The starting design was an 80-residue helical minibinder directed at a MIP18 family-like domain-containing protein from Pseudomonadota.

Target sequence: MRDTAGIRAMLNQVVDPCSIATGLPISLIDMGMVTKMTLNDDGAAYLELRLTSPVCWQAANIIAQVEQVVARVPGVSKVICTVDPAAEWTPDMMAAGPRAELRRLRPMGALS

Starting design: GKSKRERLGAGAWEIKMLVLERGFPDIAEKLTDAIIRLAEEYEDDEELEKAVADAIREIFKGEASEEQIEQYIRWFKGEN

Structure prediction before any mutation:
């Protein structure tokens, strides 16, 4: 298994397209959407994602963008990106900074 | 966005995410279930938008003020 820091750096530049609706673009890494990231000795990169919601119907676009940017990482010869439909995303999987900013930008008020 | 339905999906995600983040998973589940069902029912995006707005009003009835509910609907529609 080879180091994946270059893959992570590239993925941190990929914005979750559903987060754009909030006015706060958040990367796939900061959203906690990347559940597996490996780079084999033969240069095959394997990525697994969990989606933040079934009502964000952009999975194919996210997969395509991930494959495109990861293919540019030196030492990567092929990219396999899949979505695990059984993996559940929760807000505690977000990076703390972006999570706090979302709360600030979208005050919902009191819910009973 | 390229299609209205994609923008509606992102707007619905926003409301579900905000509710879930605030610790109301039951409301988030009701929203998710309603939006999935309505998206299957309505092929017309204008009808889907109206149906989801009505679902938001019904789900939040008794949970939030009318002013708050209308704000959530504006956010769903991509408005402020």
């Amino acid at each position: 298994m080879r180091d994946t820091a270059g893959i992570r750096a590239m993925l941190n530049q990929v914005v979750d397209p559903c987060s754009i609706a909030t006015g706060l673009p958040i990367s796939l890494i900061d959203m906690g959407m990347v559940t597996k990231m490996t780079l084999n000795d033969d240069g095959a990169a394997y990525l697994e994602l969990r989606l933040t919601s079934p009502v964000c119907w952009q999975a194919a676009n996210i997969i395509a963008q991930v494959e495109q940017v990861v293919a540019r990482v030196p030492g990567v010869s092929k990219v396999i990106c899949t979505v695990d439909p059984a993996a559940e995303w929760t807000p505690d999987m977000m990076a703390a900074g972006p999570r706090a900013e979302l709360r600030r930008l979208r005050p919902m008020g009191a819910l009973s | 966005g390229k299609s209205k339905r994609e923008r509606l999906g992102a707007g619905a995600w926003e409301i579900k995410m905000l509710v879930l983040e605030r610790g109301f998973p039951d409301i988030a589940e009701k929203l998710t279930d309603a939006i999935i069902r309505l998206a299957e029912e309505y092929e017309d995006d204008e009808e889907l938008e109206k149906a989801v707005a009505d679902a938001i009003r019904e789900i939040f009835k008794g949970e939030a003020s009318e002013e708050q509910i209308e704000q959530y609907i504006r956010w769903f529609k991509g408005e402020n």

The binder's first helix formed much of the interface, setting W13 against target C18, S19 and M31, and M17 against target W89 and L102. Its second helix lay along the target loop bearing P54, V55 and W57, while its later helices and connecting loops met the target's tail, from R106 to S112. All structures and changes in binding described here were computed, not measured. Each candidate carried one or two swaps in the best binder so far, called the parent sequence.

The predicted outcome of the first candidate, A12M with R22I, was a loss of binding. Binder A12 had only grazed target V55, whereas binder R22 had hydrogen-bonded to the backbone of target R106 and rested on M108. Isoleucine cannot make that side-chain bond, but the candidate could not be placed reliably on the target, and neither swap could be singled out.

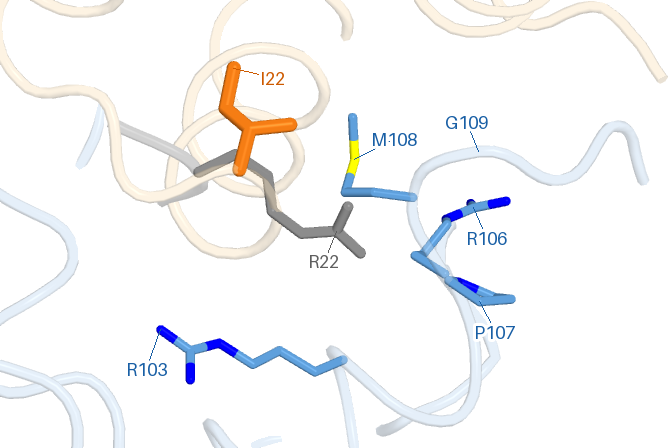
R22I near target R103, R106 and M108, with the old side chain in gray, the new one in orange and target residues in blue. The close-ups each come from a single predicted structure, whose polar contacts are dashed; the discussion ignores those that don't recur across predictions.

For the T32I candidate, the modelled interface bound worse. Binder T32, in the second helix, had leaned on target P54. Replacing its hydroxyl with a larger nonpolar group left the binding arrangement uncertain, so no new contacts were available to explain the loss.

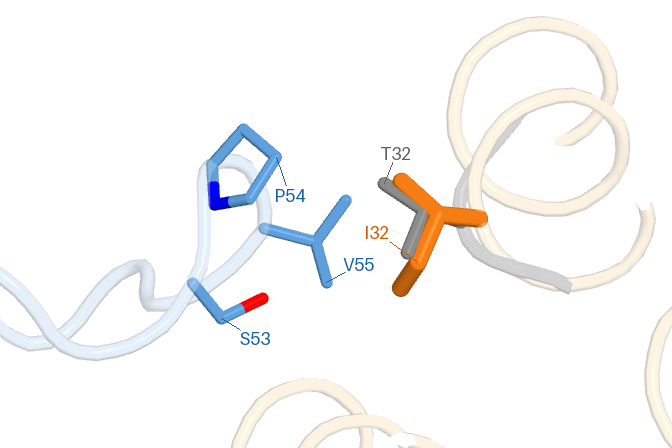
T32I beside target S53, P54 and V55.

When E14Q was made in the binder, predicted binding went up sharply. The glutamate, in the first helix, had touched target A21 and T22 and formed a salt bridge with R106. Glutamine kept the packing, hydrogen-bonded to R106 and added a hydrogen bond to the A21 backbone. Its amide can donate to a backbone carbonyl, as a charged carboxylate cannot, which plausibly outweighed losing both the salt bridge and a bond from binder K16 to the target T52 backbone. This candidate became the parent sequence.

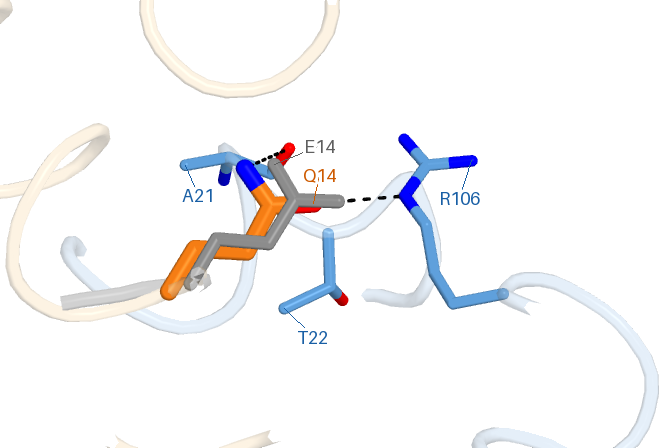
E14Q with target A21, T22 and R106.

As a result of E21Q, expected affinity decreased greatly. Binder E21, further along the first helix, had lain against target P91 and formed salt bridges with R99 and R103. No dependable structure emerged for the neutral amide, suggesting that this pair of target arginines called for a negative charge.

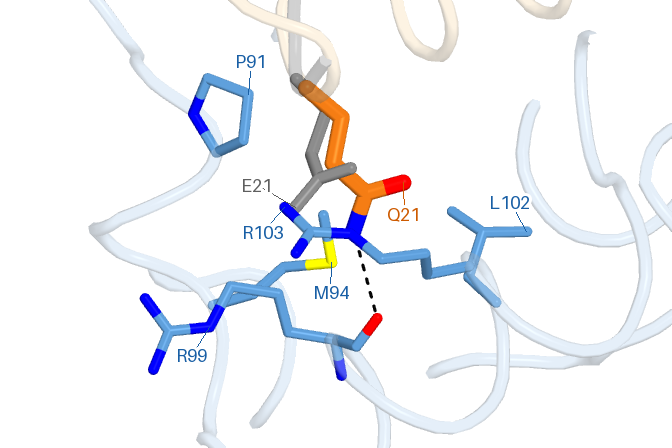
E21Q among target P91, R99 and R103.

Compared with the parent sequence, Q68I produced looser predicted binding. From the fourth helix, binder Q68 had hydrogen-bonded to the backbone of target M108 and A110. Isoleucine merely brushed that stretch, probably leaving its exposed backbone groups without a polar partner.

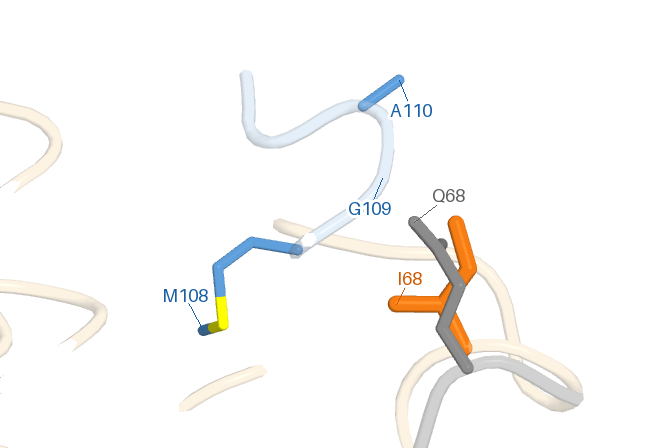
Q68I alongside target M108, G109 and A110.

Applied to the parent sequence, R22D with F24I strongly disfavored binding in the prediction. Binder R22 had bonded to the backbone of target R103 and R106, despite the nearby positive charge of R103, and binder F24 had contacted target L111 from a loop. The candidate had no well-defined placement. Any benefit of reversing the charge may have been overwhelmed by losing the arginine's reach, the aromatic ring, or both.

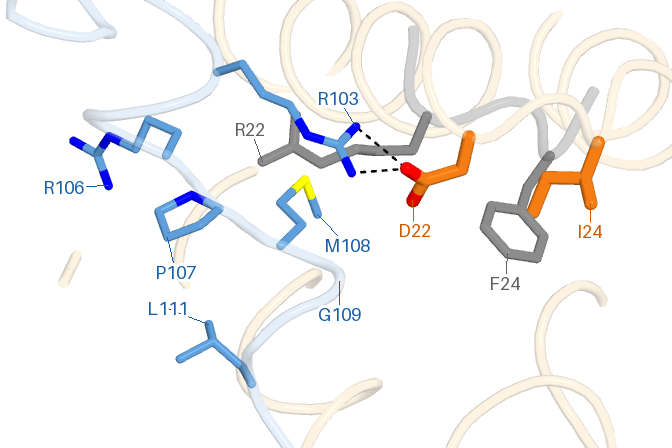
R22D and F24I with target R103, R106, M108 and L111.

The computed outcome of F60I was a large loss of binding. Binder F60, in the third helix, had pressed against target L111, and the isoleucine version could not be positioned with confidence. Both side chains are hydrophobic, so the size and flat shape of the ring probably mattered, either for holding the target's tail or for supporting the binder's own fold.

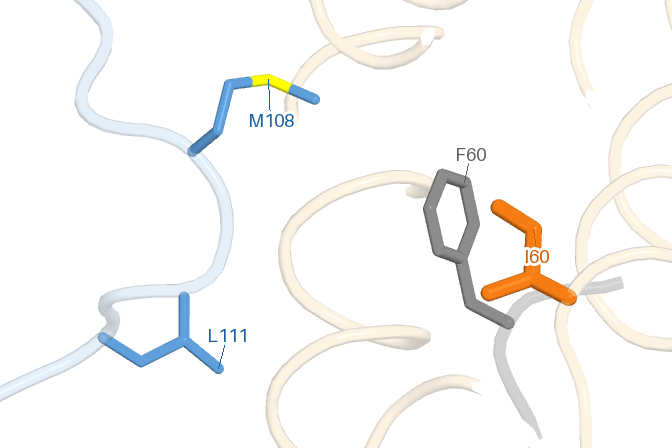
F60I next to target M108 and L111.

For the candidate combining A64I and Q68A, the interface was predicted to bind far worse. Binder A64, in a loop, had made only glancing contact with target L111, while binder Q68 had bonded to the backbone of target M108 and A110. The new arrangement was unresolved. Losing the amide fitted the Q68I result, although added bulk at position 64 could also have contributed.

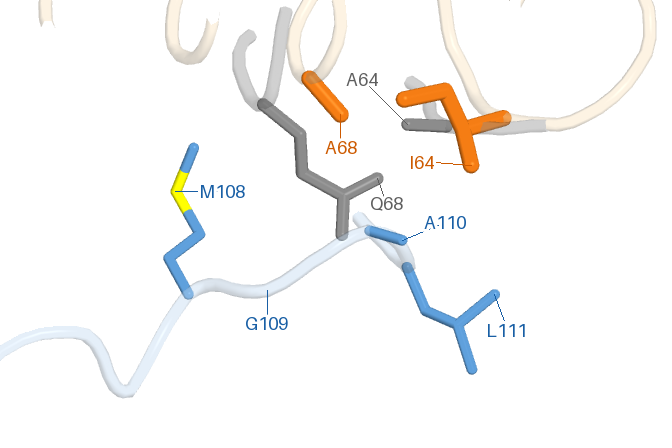
A64I and Q68A along target M108 to L111.

When E6W and L18V were made together, computed binding went down steeply. Binder E6 had sat at the fringe of the interface near target Q58 and N61, whereas binder L18 had nestled among target L102, R106 and M108. The shorter valine may have underfilled that site or weakened the helix, but without a trustworthy structure or separate swaps, the tryptophan could not be cleared.

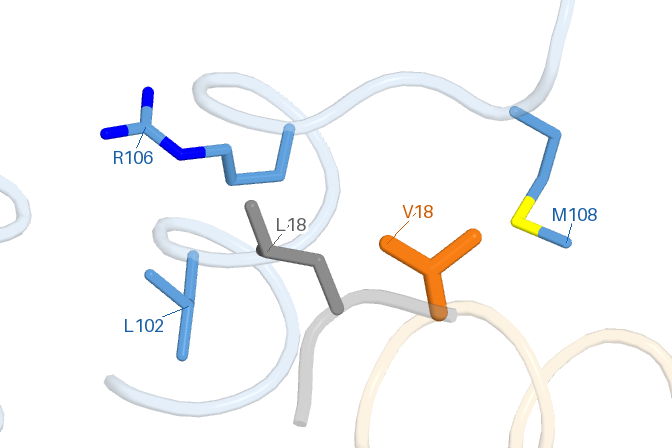
L18V amid target L102, R106 and M108.

As a result of E21D and I36L, predicted affinity increased. Binder D21 retained the contact with target P91 and the salt bridges to R99 and R103, and its backbone gained a hydrogen bond to R103. In the second helix, binder L36 settled against target P54 and V55, which isoleucine had scarcely reached. Either the shorter acid or the reshaped hydrophobic side chain could have supplied the gain, and both were carried into the parent sequence.

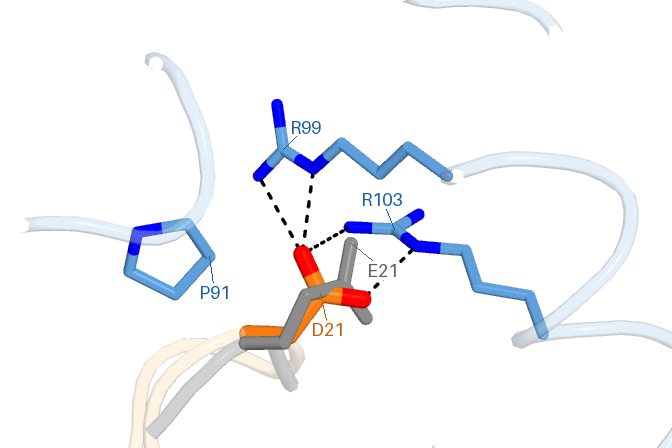
E21D with target P91, R99 and R103.

Relative to this new parent sequence, Q14Y produced much looser modelled binding. Tyrosine lay against target T22 and L102 but gave up the glutamine's hydrogen bonds to target R106 and the A21 backbone. A new bond from binder W13 to the target T52 backbone did not compensate. Together with E14Q, this suggested that the site preferred a compact hydrogen-bond donor and acceptor to either negative charge or aromatic bulk.

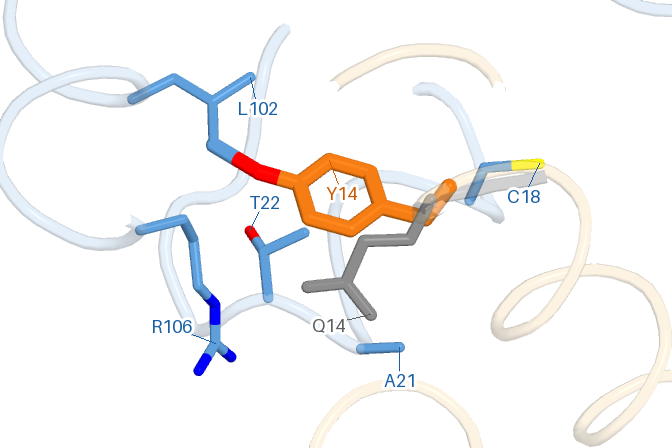
Q14Y among target A21, T22, L102 and R106.

Applied to the parent sequence, D21M was predicted to disfavor binding heavily. Methionine spread across target P91, R99, L102 and R103 and kept the backbone hydrogen bond, but the salt bridges vanished. Contacts along the tail also shifted, with binder R22 bonding to the backbone of target G109 instead of R106. As with E21Q, the missing charge was the likely cause, and broader packing did not replace it.

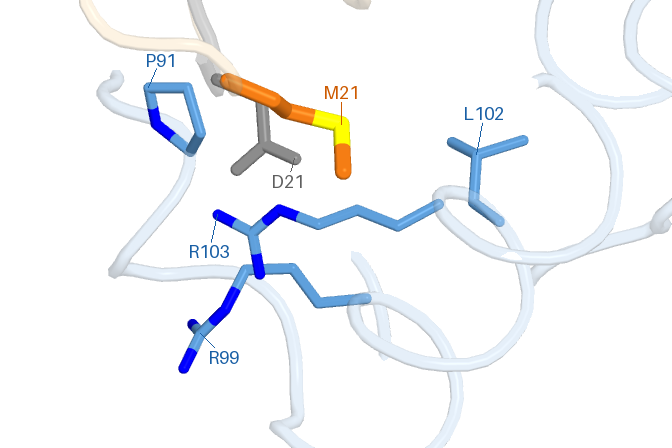
D21M facing target P91, R99, L102 and R103.

The outcome of I35F was no real change in predicted binding. Binder I35 had rested on target V55 and W57, which the larger phenylalanine only skimmed. Elsewhere, the backbone of binder G62 and E63 gained hydrogen bonds to target S112, possibly offsetting the lost packing. The swap was not retained.

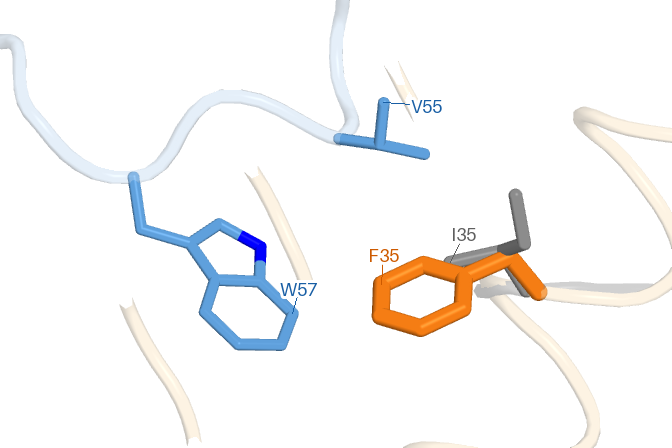
I35F beside target V55 and W57.

For the A39M candidate, the modelled interface bound about as well as before. Binder A39, in the second helix, had touched target W57, whereas methionine found no lasting contact with the target. The alanine's contact therefore seemed to contribute little, and the parent sequence was unchanged.

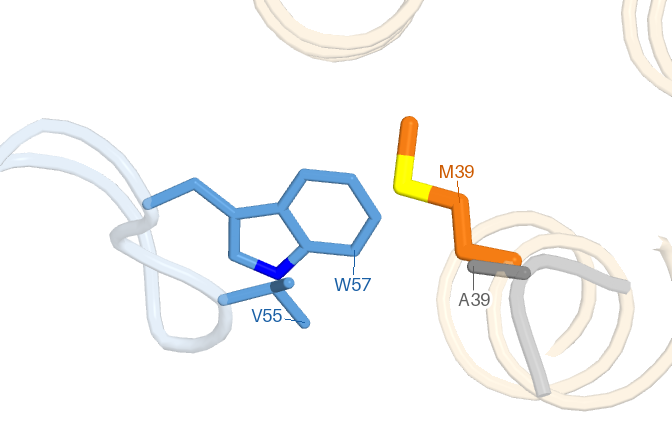
A39M near target V55 and W57.

When E63R was made, expected binding went up. The glutamate, in a binder loop, had hardly engaged target A110 and L111. Arginine lay against target S112, paired with it backbone to backbone, and also reached the S112 backbone with its side chain. A long hydrogen-bond donor plausibly suited the oxygen atoms at the end of the target chain better than an acid did. The swap joined the parent sequence.

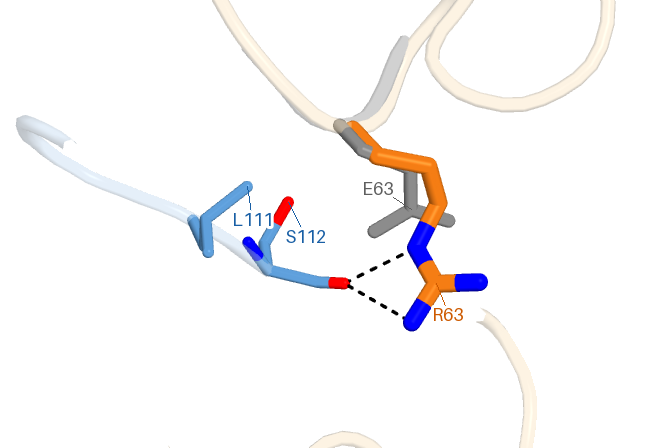
E63R with target L111 and S112.

As a result of T32I, now made in the updated parent sequence, computed affinity decreased. Binder T32 had contacted target V55, and isoleucine contacted both P54 and V55, so the packing did not account for the loss. The agreement with the earlier T32I candidate suggested that threonine's smaller size or polarity was useful here.

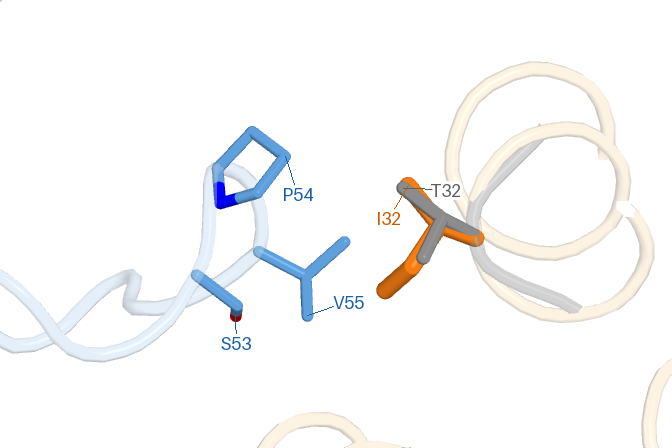
T32I against target S53, P54 and V55.

D21G with G62S, compared with the parent sequence, produced far looser predicted binding. Binder D21 had been salt-bridged to target R99 and R103, while binder G62 had lain just within reach of target S112. No reliable complex was obtained. Removing the acid matched the other losses at position 21, and glycine can also destabilize a helix, but the effect of G62S was not isolated.

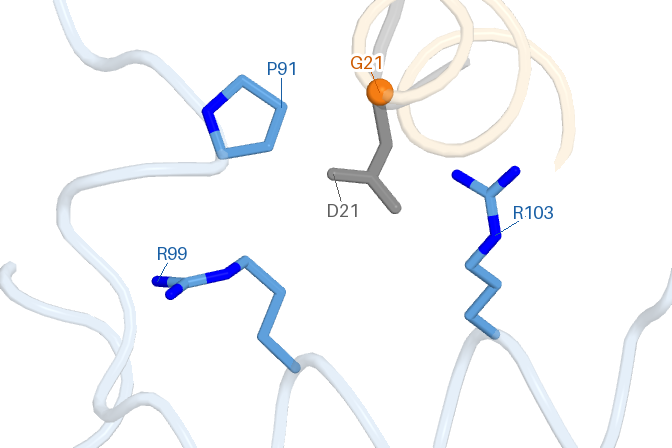
D21G opposite target P91, R99 and R103.

The best design overall carried E14Q, E21D, I36L and E63R. It was predicted to bind far better than the starting design, and its interface was modelled with confidence.

Final design: GKSKRERLGAGAWQIKMLVLDRGFPDIAEKLTDAILRLAEEYEDDEELEKAVADAIREIFKGRASEEQIEQYIRWFKGEN

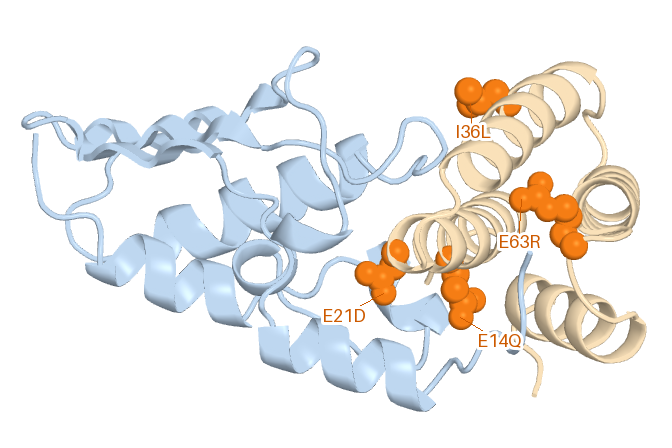
The final complex, with the target in pale blue, the binder in pale orange and the side chains that differ from the start as orange spheres.

Taken together, the predictions most clearly favored two polar features on the binder's first helix: glutamine at position 14, linking the target A21 backbone and R106, and an acid at position 21, facing target R99 and R103. Along the target's tail, they favored side chains able to hydrogen-bond to backbone, namely binder Q68, R63 and probably R22, together with an aromatic ring at binder position 60 against target L111. Hydrophobic packing by binder L18, F24 and L36 also appeared suitable, although that evidence came only from paired swaps. Binder W13, M17, Y72 and W75 stayed in the interface but were never varied, while positions 35 and 39 tolerated larger residues without benefit. The predictions argued against neutralizing position 21, placing glutamate or tyrosine at 14, and introducing isoleucine at 32, 60 or 68. In general, they favored keeping well-matched polar partners over trading them for more hydrophobic contact.